# Designing a helical minibinder against a PIN family toxin

The site on this target posed a problem of mixed chemistry: a binder had to cover aromatic and aliphatic side chains spread over several helices while accommodating the charged and polar groups among them. The target was a putative PIN family toxin component of a toxin-antitoxin system from unclassified Alphaproteobacteria. None of these binders was made or assayed; all structures and outcomes were computed.

Target sequence: MMRLILDANVIVSSLIKPEGIPGVILREILFNNSHTLLLSEKIVNELRRVLRYPKVRKYISLSDDQLDFWVTSLEMIAHDVCPRFQYDPIVLEEPDDDTYIITAIEGKANCIISGDKHLLKLNPYKGLPILKPSDFLKSSH

Starting binder, 79 residues: MSLSIEEKDRIILKYVRRMKKEGKNSLSLEELKEFLKVIKEVEPEVKKEAENEHPSVMLKIIMEPVAEILEEIIKKKEQ

This is the structural model for those sequences.
């Protein structure tokens, strides 16, 4: 049973290029009963913010209704983590990334999958793996 | 009197939003059956679009686990 966190850019990449490594990973999560995607409100808010950037949105040939359906469906399928505790700053260079670590702690994640250098520098965070998509795929196959 | 694809897209969006906001068991049996029916009507059109556009592939892909969730809930409610 793998409880997995994907950063917002990995999720967006899976949509833009489904045959890429992020797309393969998301498909495995969606179709493998032994995997669980973890999301939190802050991660979804970041996902929706990234999707609104013109330089991202232009690569997504879905209607606004279709895109919202896709994101909302991910939320409905995923395990929703609602953090209940206060934390000292964790990702000092990029405090907005704290949400991924906090979600992982309170959701009992097995791994964070991210291309973000500030998160990757922390690998492993108190025993929690933080891996690039390509490194995750190699280690799980 | 058939609904357009755009109208069907709004129907499935309405239902998935309610399930997310109010819980997977928030829909009545009749609403679940409508949601599932409309997903099955939209999926073939998305599959055709997916042959020509990358993001439509992932839209098609997510409809399958959504439909499986609906089928599971319907089965439990009918037992």
């Amino acid at each position: 049973m793998m409880r997995l966190i994907l950063d917002a850019n990995v999720i967006v990449s899976s949509l833009i290029k489904p045959e890429g490594i992020p797309g393969v990973i998301l498909r495995e999560i969606l179709f493998n009963n032994s995997h669980t995607l973890l999301l939190s409100e802050k991660i979804v808010n970041e996902l929706r913010r990234v999707l609104r950037y013109p330089k991202v949105r232009k690569y997504i040939s879905l209607s606004d209704d279709q895109l919202d359906f896709w994101v909302t469906s991910l939320e409905m399928i995923a395990h929703d983590v609602c953090p209940r505790f206060q934390y000292d700053p964790i990702v000092l260079e990029e405090p907005d990334d704290d949400t991924y670590i906090i979600t992982a702690i309170e959701g009992k994640a097995n791994c964070i999958i991210s291309g973000d250098k500030h998160l990757l520098k922390l690998n492993p965070y108190k025993g929690l793996p933080i891996l690039k998509p390509s490194d995750f795929l190699k280690s799980s196959h | 009197m058939s609904l357009s694809i755009e109208e069907k897209d709004r129907i499935i969006l309405k239902y998935v939003r309610r399930m997310k906001k109010e819980g997977k068991n928030s829909l009545s049996l009749e609403e679940l059956k409508e949601f599932l029916k409309v997903i099955k009507e939209v999926e073939p059109e998305v599959k055709k679009e997916a042959e020509n556009e990358h993001p439509s592939v992932m839209l098609k892909i997510i409809m399958e686990p959504v439909a499986e969730i609906l089928e599971e809930i319907i089965k439990k409610k009918e037992q």

In the starting model, binder helix 1 lay along the target surface running from Asp65 and Asp68 past Phe69 to Met76. Helix 3 covered target Leu15, Pro18, Arg27, Phe31 and Trp70, and helix 2 touched target Phe69. Each variant was made from, and compared with, the best design so far, called the parent sequence. Residues below belong to the binder unless identified as the target's.

## 1. Leu13 to Asp, Lys20 to Arg, Ile62 to Thr

Predicted affinity decreased sharply with these mutations. In helix 1, Leu13 had rested against target Asp65, Asp68 and Phe69, whereas Asp13 put a negative charge beside both aspartates. Arg20 left target Thr72 and Glu75 and met another like charge, target Arg48. In helix 3, the smaller, polar Thr62 kept target Trp70 and Ile77 but lost Ser73 and Leu74 on the same target helix. Both repulsion and poorer packing probably contributed.

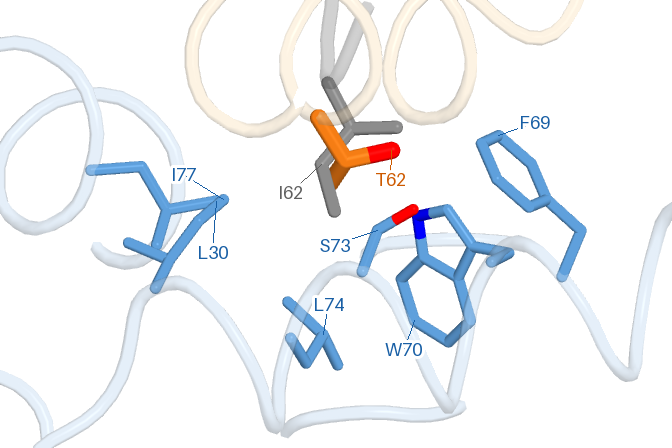
Ile62 to Thr near target Trp70, Ser73, Leu74 and Ile77, with the old side chain gray, the new one orange and target residues blue. Dashes in these pictures mark polar contacts in a single prediction; the description keeps to bonds found in a majority of the models.

## 2. His54 to Ile, Ile62 to Leu

This pair brought a large predicted loss. Ile54, at the start of helix 3, still touched target Pro18 but could not reproduce the histidine's hydrogen bond to target Glu19. Leu62 exchanged target Ile77 for target Leu30. Leucine is about as hydrophobic as isoleucine but branches farther from the backbone, so shape may have mattered alongside the missing bond.

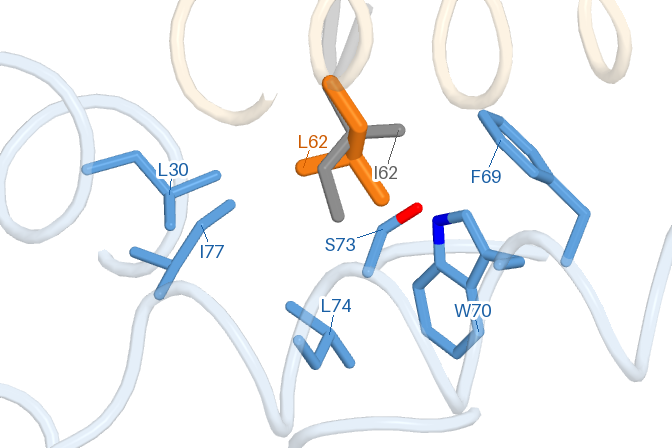
Ile62 to Leu among target Leu30, Trp70, Leu74 and Ile77.

## 3. Ile61 to Val, Ile62 to Val, Glu64 to Met

The modelled interface deteriorated greatly after these helix 3 mutations. Val61 retained target Arg27 and Phe31 and added target Leu30, Val62 kept the isoleucine's partners and added target Phe69, and Met64 stayed against target Phe31. These contacts did not explain the result, although shorter side chains may have filled the space less well, and Phe35 lost target Phe69.

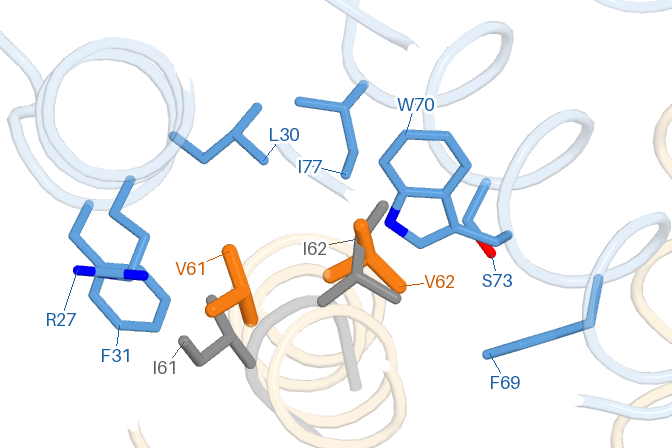
Ile62 to Val and Ile61 to Val with target Arg27, Phe31 and Trp70.

## 4. Lys20 to Val, Ser56 to Tyr

Predicted affinity increased, and this variant became the parent sequence. Val20 kept the lysine's contacts with target Thr72 and Glu75 and added target Met76, a suitable partner for a compact nonpolar group. Ser56 had only grazed target Leu62, but Tyr56 reached from helix 3 across target Ser61, Leu62 and Gln66, hydrogen bonding to the glutamine. A ring with a polar tip plausibly suited that mixed surface. His54 also gained a hydrogen bond to the backbone of target Ile16. Either mutation, or both, could have supplied the gain.

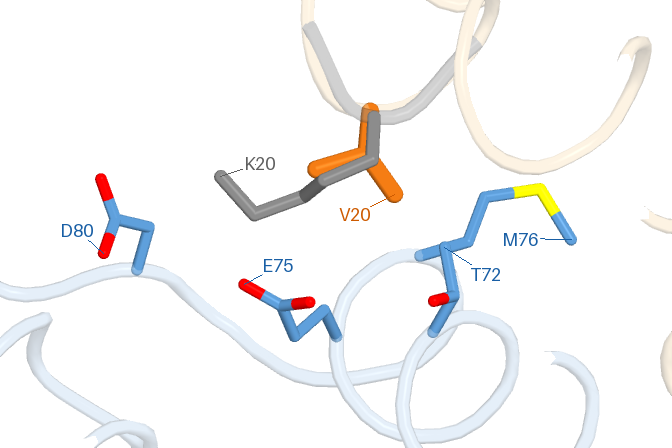
Lys20 to Val beside target Thr72, Glu75 and Met76.

## 5. Val20 to Leu, Tyr56 to Ser

A large predicted loss followed. Leu20 touched the same target residues as valine, while Ser56 gave up the tyrosine's packing and its hydrogen bond to target Gln66. This suggested that the tyrosine mattered, but Val16 and Lys24 also lost target Met76, so the bulkier leucine may have shared the blame.

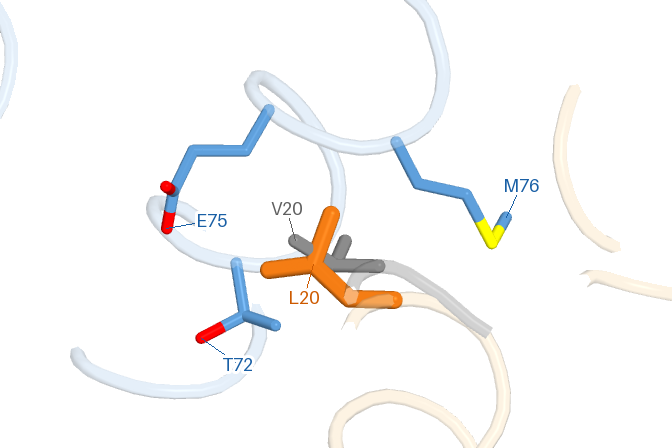
Val20 to Leu with target Thr72, Glu75 and Met76.

## 6. Arg10 to Glu, Val20 to Phe, Met58 to Glu

Together these mutations greatly decreased predicted affinity. Met58 in helix 3 had occupied a pocket formed by target Ser14, Leu15, Pro18, Gly23, Leu26, Arg27 and Trp70. Glu58 formed a salt bridge with target Arg27 but touched much less of the pocket, and probably paid a price for shedding water. In helix 1, Glu10 approached the like charge of target Asp65, and Phe20 lost target Thr72.

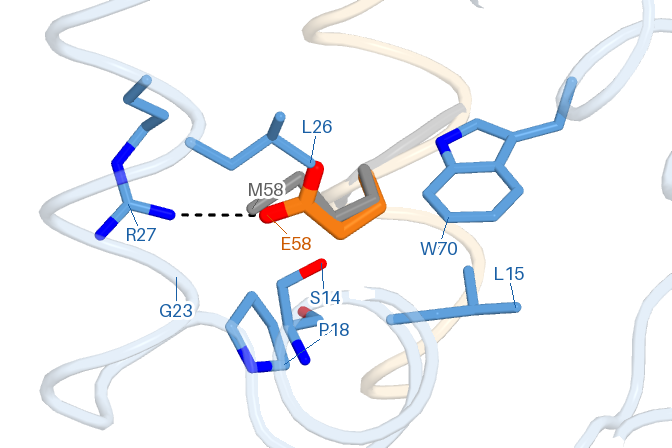
Met58 to Glu among target Leu15, Pro18, Arg27 and Trp70.

## 7. Leu13 to Ala, Val20 to Ile, His54 to Ile

The modelled interface deteriorated. Ala13 kept only target Asp65, losing target Asp68 and Phe69. Ile20 lay against target Arg48 and Asp68 instead of the valine's partners, which suggested that helix 1 had moved. Ile54 could not hydrogen bond to the backbone of target Ile16 as histidine had, so each mutation offered a possible cause.

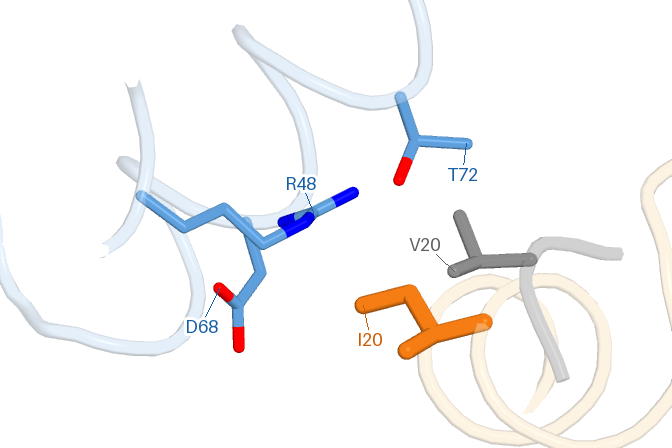
Val20 to Ile near target Arg48, Asp68 and Thr72, with the old binder superimposed on the new pose.

## 8. Val20 to Asn, Phe35 to Lys, Met58 to Asp

The predicted loss was large, and the binder could not be placed reliably on the target. In the parent sequence, Val20 had touched target Met76, Phe35 had met target Phe69, and Met58 had filled the pocket beside target Trp70. Putting polar or charged groups in their place probably removed hydrophobic support from all three helices, though the new contacts remained unknown.

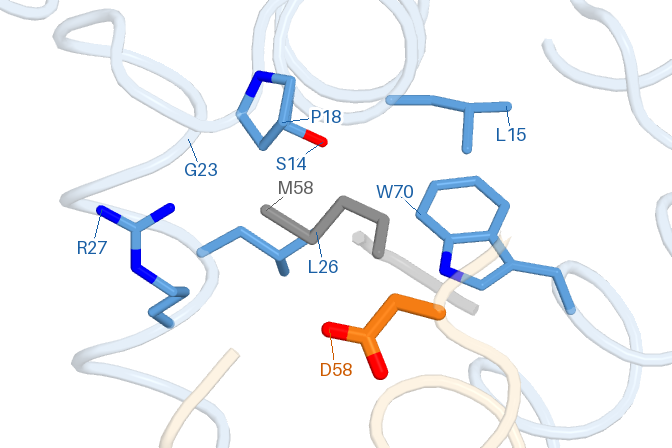
Met58 to Asp near target Leu15, Arg27 and Trp70, with the variant superimposed on the earlier design's pose.

## 9. Arg10 to Ser, Met58 to Thr

Predicted affinity decreased steeply. Arg10 had only brushed target Asp65, and Ser10 found no lasting partner. Thr58 hydrogen bonded to the backbone of target Leu15, but its packing shrank to target Leu15 and Trp70. Because position 10 had been so peripheral, losing the long, flexible methionine was the likelier cause.

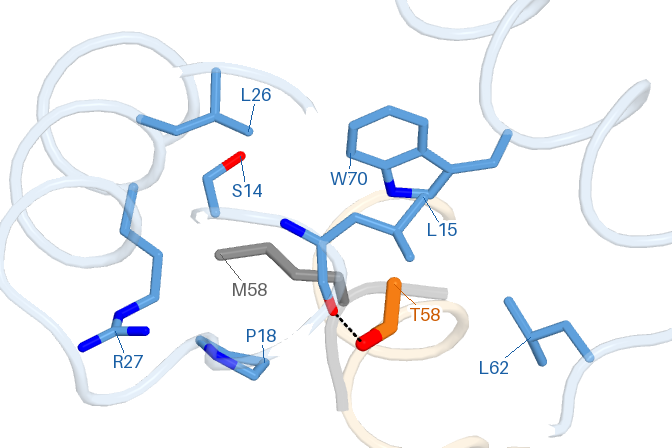
Met58 to Thr with target Leu15, Pro18, Leu26 and Trp70.

## 10. Ile12 to Met, Leu13 to Tyr, Ile62 to Leu

Here the modelled interface deteriorated severely. Met12 remained on target Phe69, Tyr13 traded target Asp68 for target Gln66, and Leu62 kept the isoleucine's partners. Elsewhere, hydrogen bonds from Asp9 to target Gln66 and from His54 to target Ile16 disappeared. Altered side-chain shapes may have disturbed the fit, but the local contacts gave no clear explanation.

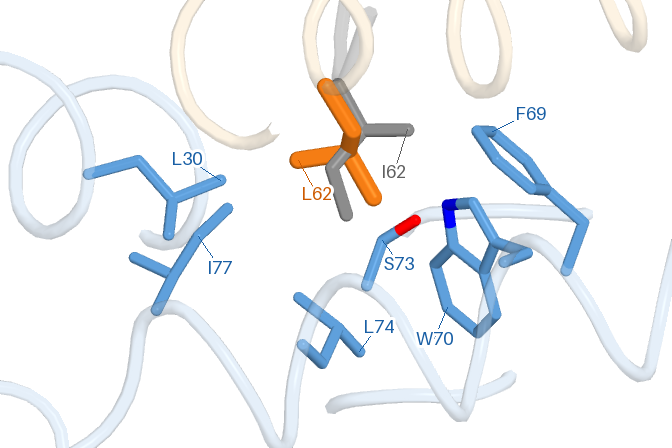
Ile62 to Leu beside target Trp70, Ser73, Leu74 and Ile77.

## 11. Leu13 to Ile, Ile61 to Lys, Glu64 to Leu

This combination produced a large predicted loss and no dependable binding geometry. Ile61 had rested on target Arg27 and Phe31, so lysine there might have been repelled by the arginine. The other mutations changed the branching beside target Phe69 and removed a charge beside target Phe31. Their effects could not be separated.

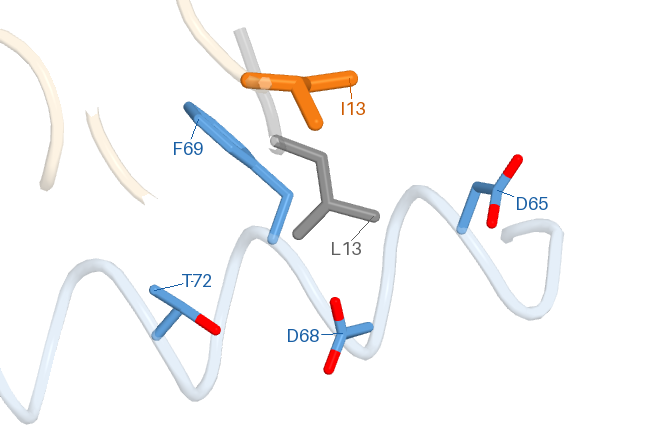
Leu13 to Ile with target Asp65, Asp68 and Phe69.

## 12. Met58 to Gln, Leu59 to Glu

Mutating these neighbours decreased predicted affinity greatly. Gln58, although similar in length to methionine, left most of the pocket and hydrogen bonded to target Ser61 and the backbone of target Tyr59. Leu59 had packed against target Leu62, Gln66 and Phe69, whereas Glu59 only skimmed the first two. The new polar bonds apparently could not replace nonpolar burial in helix 3.

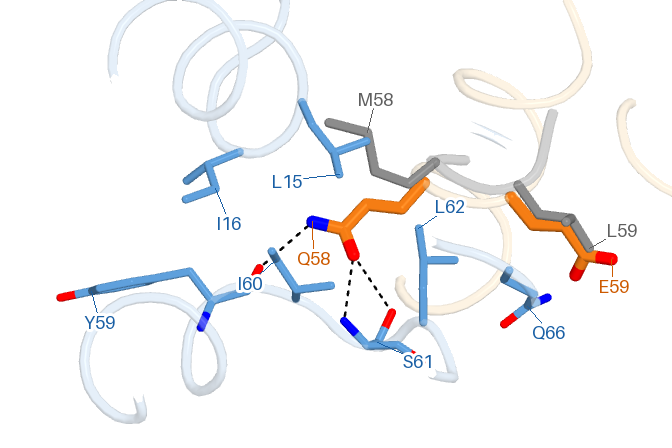
Met58 to Gln and Leu59 to Glu near target Leu15, Ser61 and Leu62, with the old binder superimposed on the new pose.

## 13. Leu59 to Asp, Ile61 to Val

The result was a large predicted loss. Asp59 made no persistent contact, the binder shifted, and Leu13 came away from target Asp68 and Phe69. Val61 still reached target Arg27 and Phe31 and added target Leu30. A short carboxylate seemed ill suited to the leucine's largely nonpolar seat, but Val61 had also appeared in variant 3 and could not be cleared.

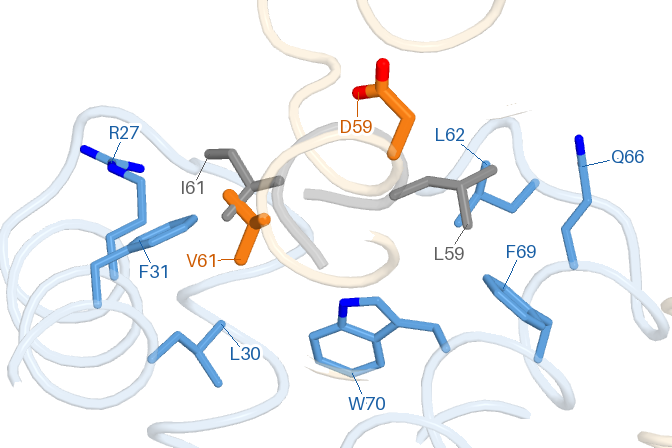
Ile61 to Val and Leu59 to Asp with target Arg27, Phe31, Leu62 and Phe69.

## 14. His54 to Glu, Met63 to Leu, Pro65 to Leu

The modelled interface improved, and all three mutations entered the parent sequence. Leu65 kept the proline's contacts with target Phe31 and Ile77 and extended to target Leu30. Replacing proline also restored a backbone amide hydrogen, which may have steadied helix 3. Leu63 settled against target Phe69, which methionine had scarcely reached, although Leu59 lost that ring. Glu54 stayed on target Pro18 without the hydrogen bond to target Ile16. Better hydrophobic packing was a plausible explanation, but no mutation was tested alone.

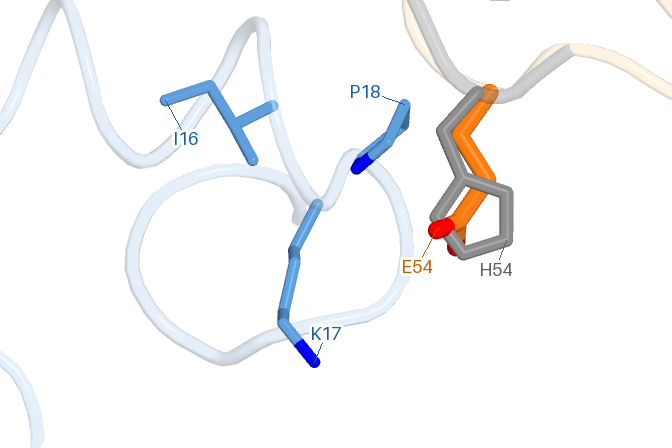
His54 to Glu beside target Ile16, Lys17 and Pro18.

## 15. Arg17 to Glu, Lys24 to Ile, Glu54 to His

Predicted affinity was essentially unchanged, and the parent sequence was kept. In helix 1, Glu17 lost the arginine's salt bridge to target Asp68 and only grazed target Thr72. In the following loop, Ile24 lost target Met76. His54 recovered its bond to the backbone of target Ile16. Either these contacts mattered little or their effects cancelled.

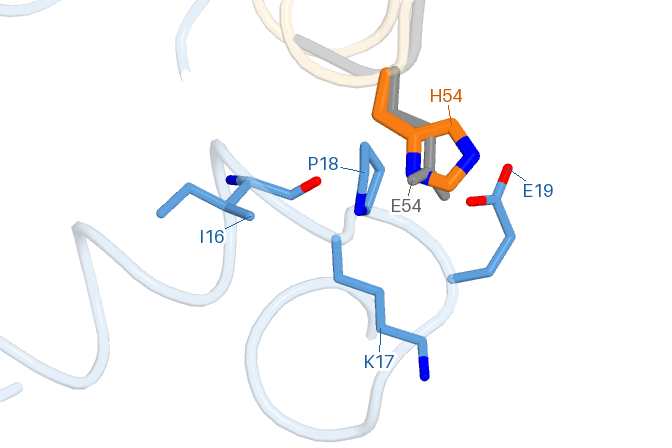
Glu54 to His near target Ile16, Pro18 and Glu19.

## 16. Ile12 to Leu, Arg17 to Glu

There was no clear predicted gain or loss, so neither mutation was carried forward. Leu12 covered target Phe69 as isoleucine had. The salt bridge to target Asp68 again disappeared, while Asp9 gained packing against target Gln66. This repetition suggested that the bridge was dispensable, as ion pairs exposed to water often are.

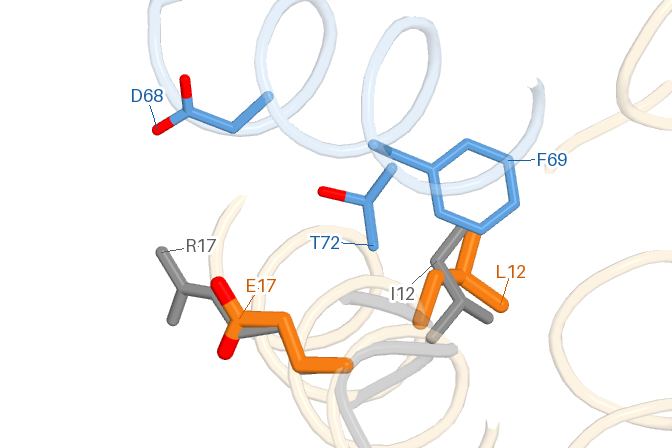
Ile12 to Leu and Arg17 to Glu with target Asp68, Phe69 and Thr72.

## 17. Glu53 to Asp, Ile61 to Leu, Leu63 to Ile

The modelled interface held about level, leaving the parent sequence in place. Asp53, in the loop before helix 3, preserved the hydrogen bond to target Ser61 despite losing packing there. Leu61 retained target Arg27 and Phe31, and Ile63 made only glancing contact with target Phe69. These positions appeared to tolerate substitutions of similar chemistry.

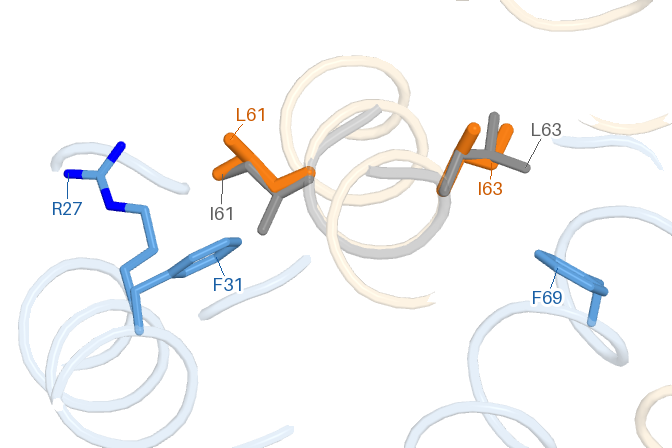
Ile61 to Leu and Leu63 to Ile beside target Arg27, Phe31 and Phe69.

## The resulting design and the target's preferences

Variant 14 was the best design overall, with a large predicted gain over the start. It carried Lys20 to Val, His54 to Glu, Ser56 to Tyr, Met63 to Leu and Pro65 to Leu, and its interface was modelled with confidence.

Final sequence: MSLSIEEKDRIILKYVRRMVKEGKNSLSLEELKEFLKVIKEVEPEVKKEAENEEPYVMLKIILELVAEILEEIIKKKEQ

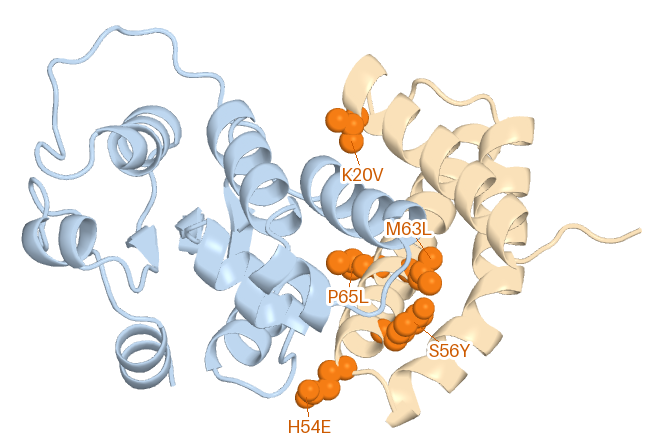
The whole final complex, with the target pale blue, the binder pale orange and side chains that differ from the start as orange spheres.

The predictions favored a hydrophobic face on helix 3, although mutations always came in groups and individual preferences remained inferences. At its centre were Met58, reaching between target Leu15 and Trp70, Leu59 against target Leu62, and Ile62 against target Trp70, Leu74 and Ile77. Every variant that altered one of these suffered a large predicted loss, even with leucine or valine at position 62.

Around that core, the favored designs had isoleucine or leucine at 61 and leucine at 65 near target Phe31, an aliphatic residue at 63, and tyrosine at 56 beside target Gln66. Helix 1 supplied Leu13 and isoleucine or leucine at 12 against target Phe69, with compact Val20 against target Met76. Positions 17, 24 and 53 appeared more permissive, and position 54 accepted histidine or glutamate, whereas both variants with isoleucine there fared worse.

The predictions argued against acidic residues at 10 and 13 near target Asp65, lysine at 61 beside target Arg27, and polar replacements in the core, even those that formed a new hydrogen bond or salt bridge.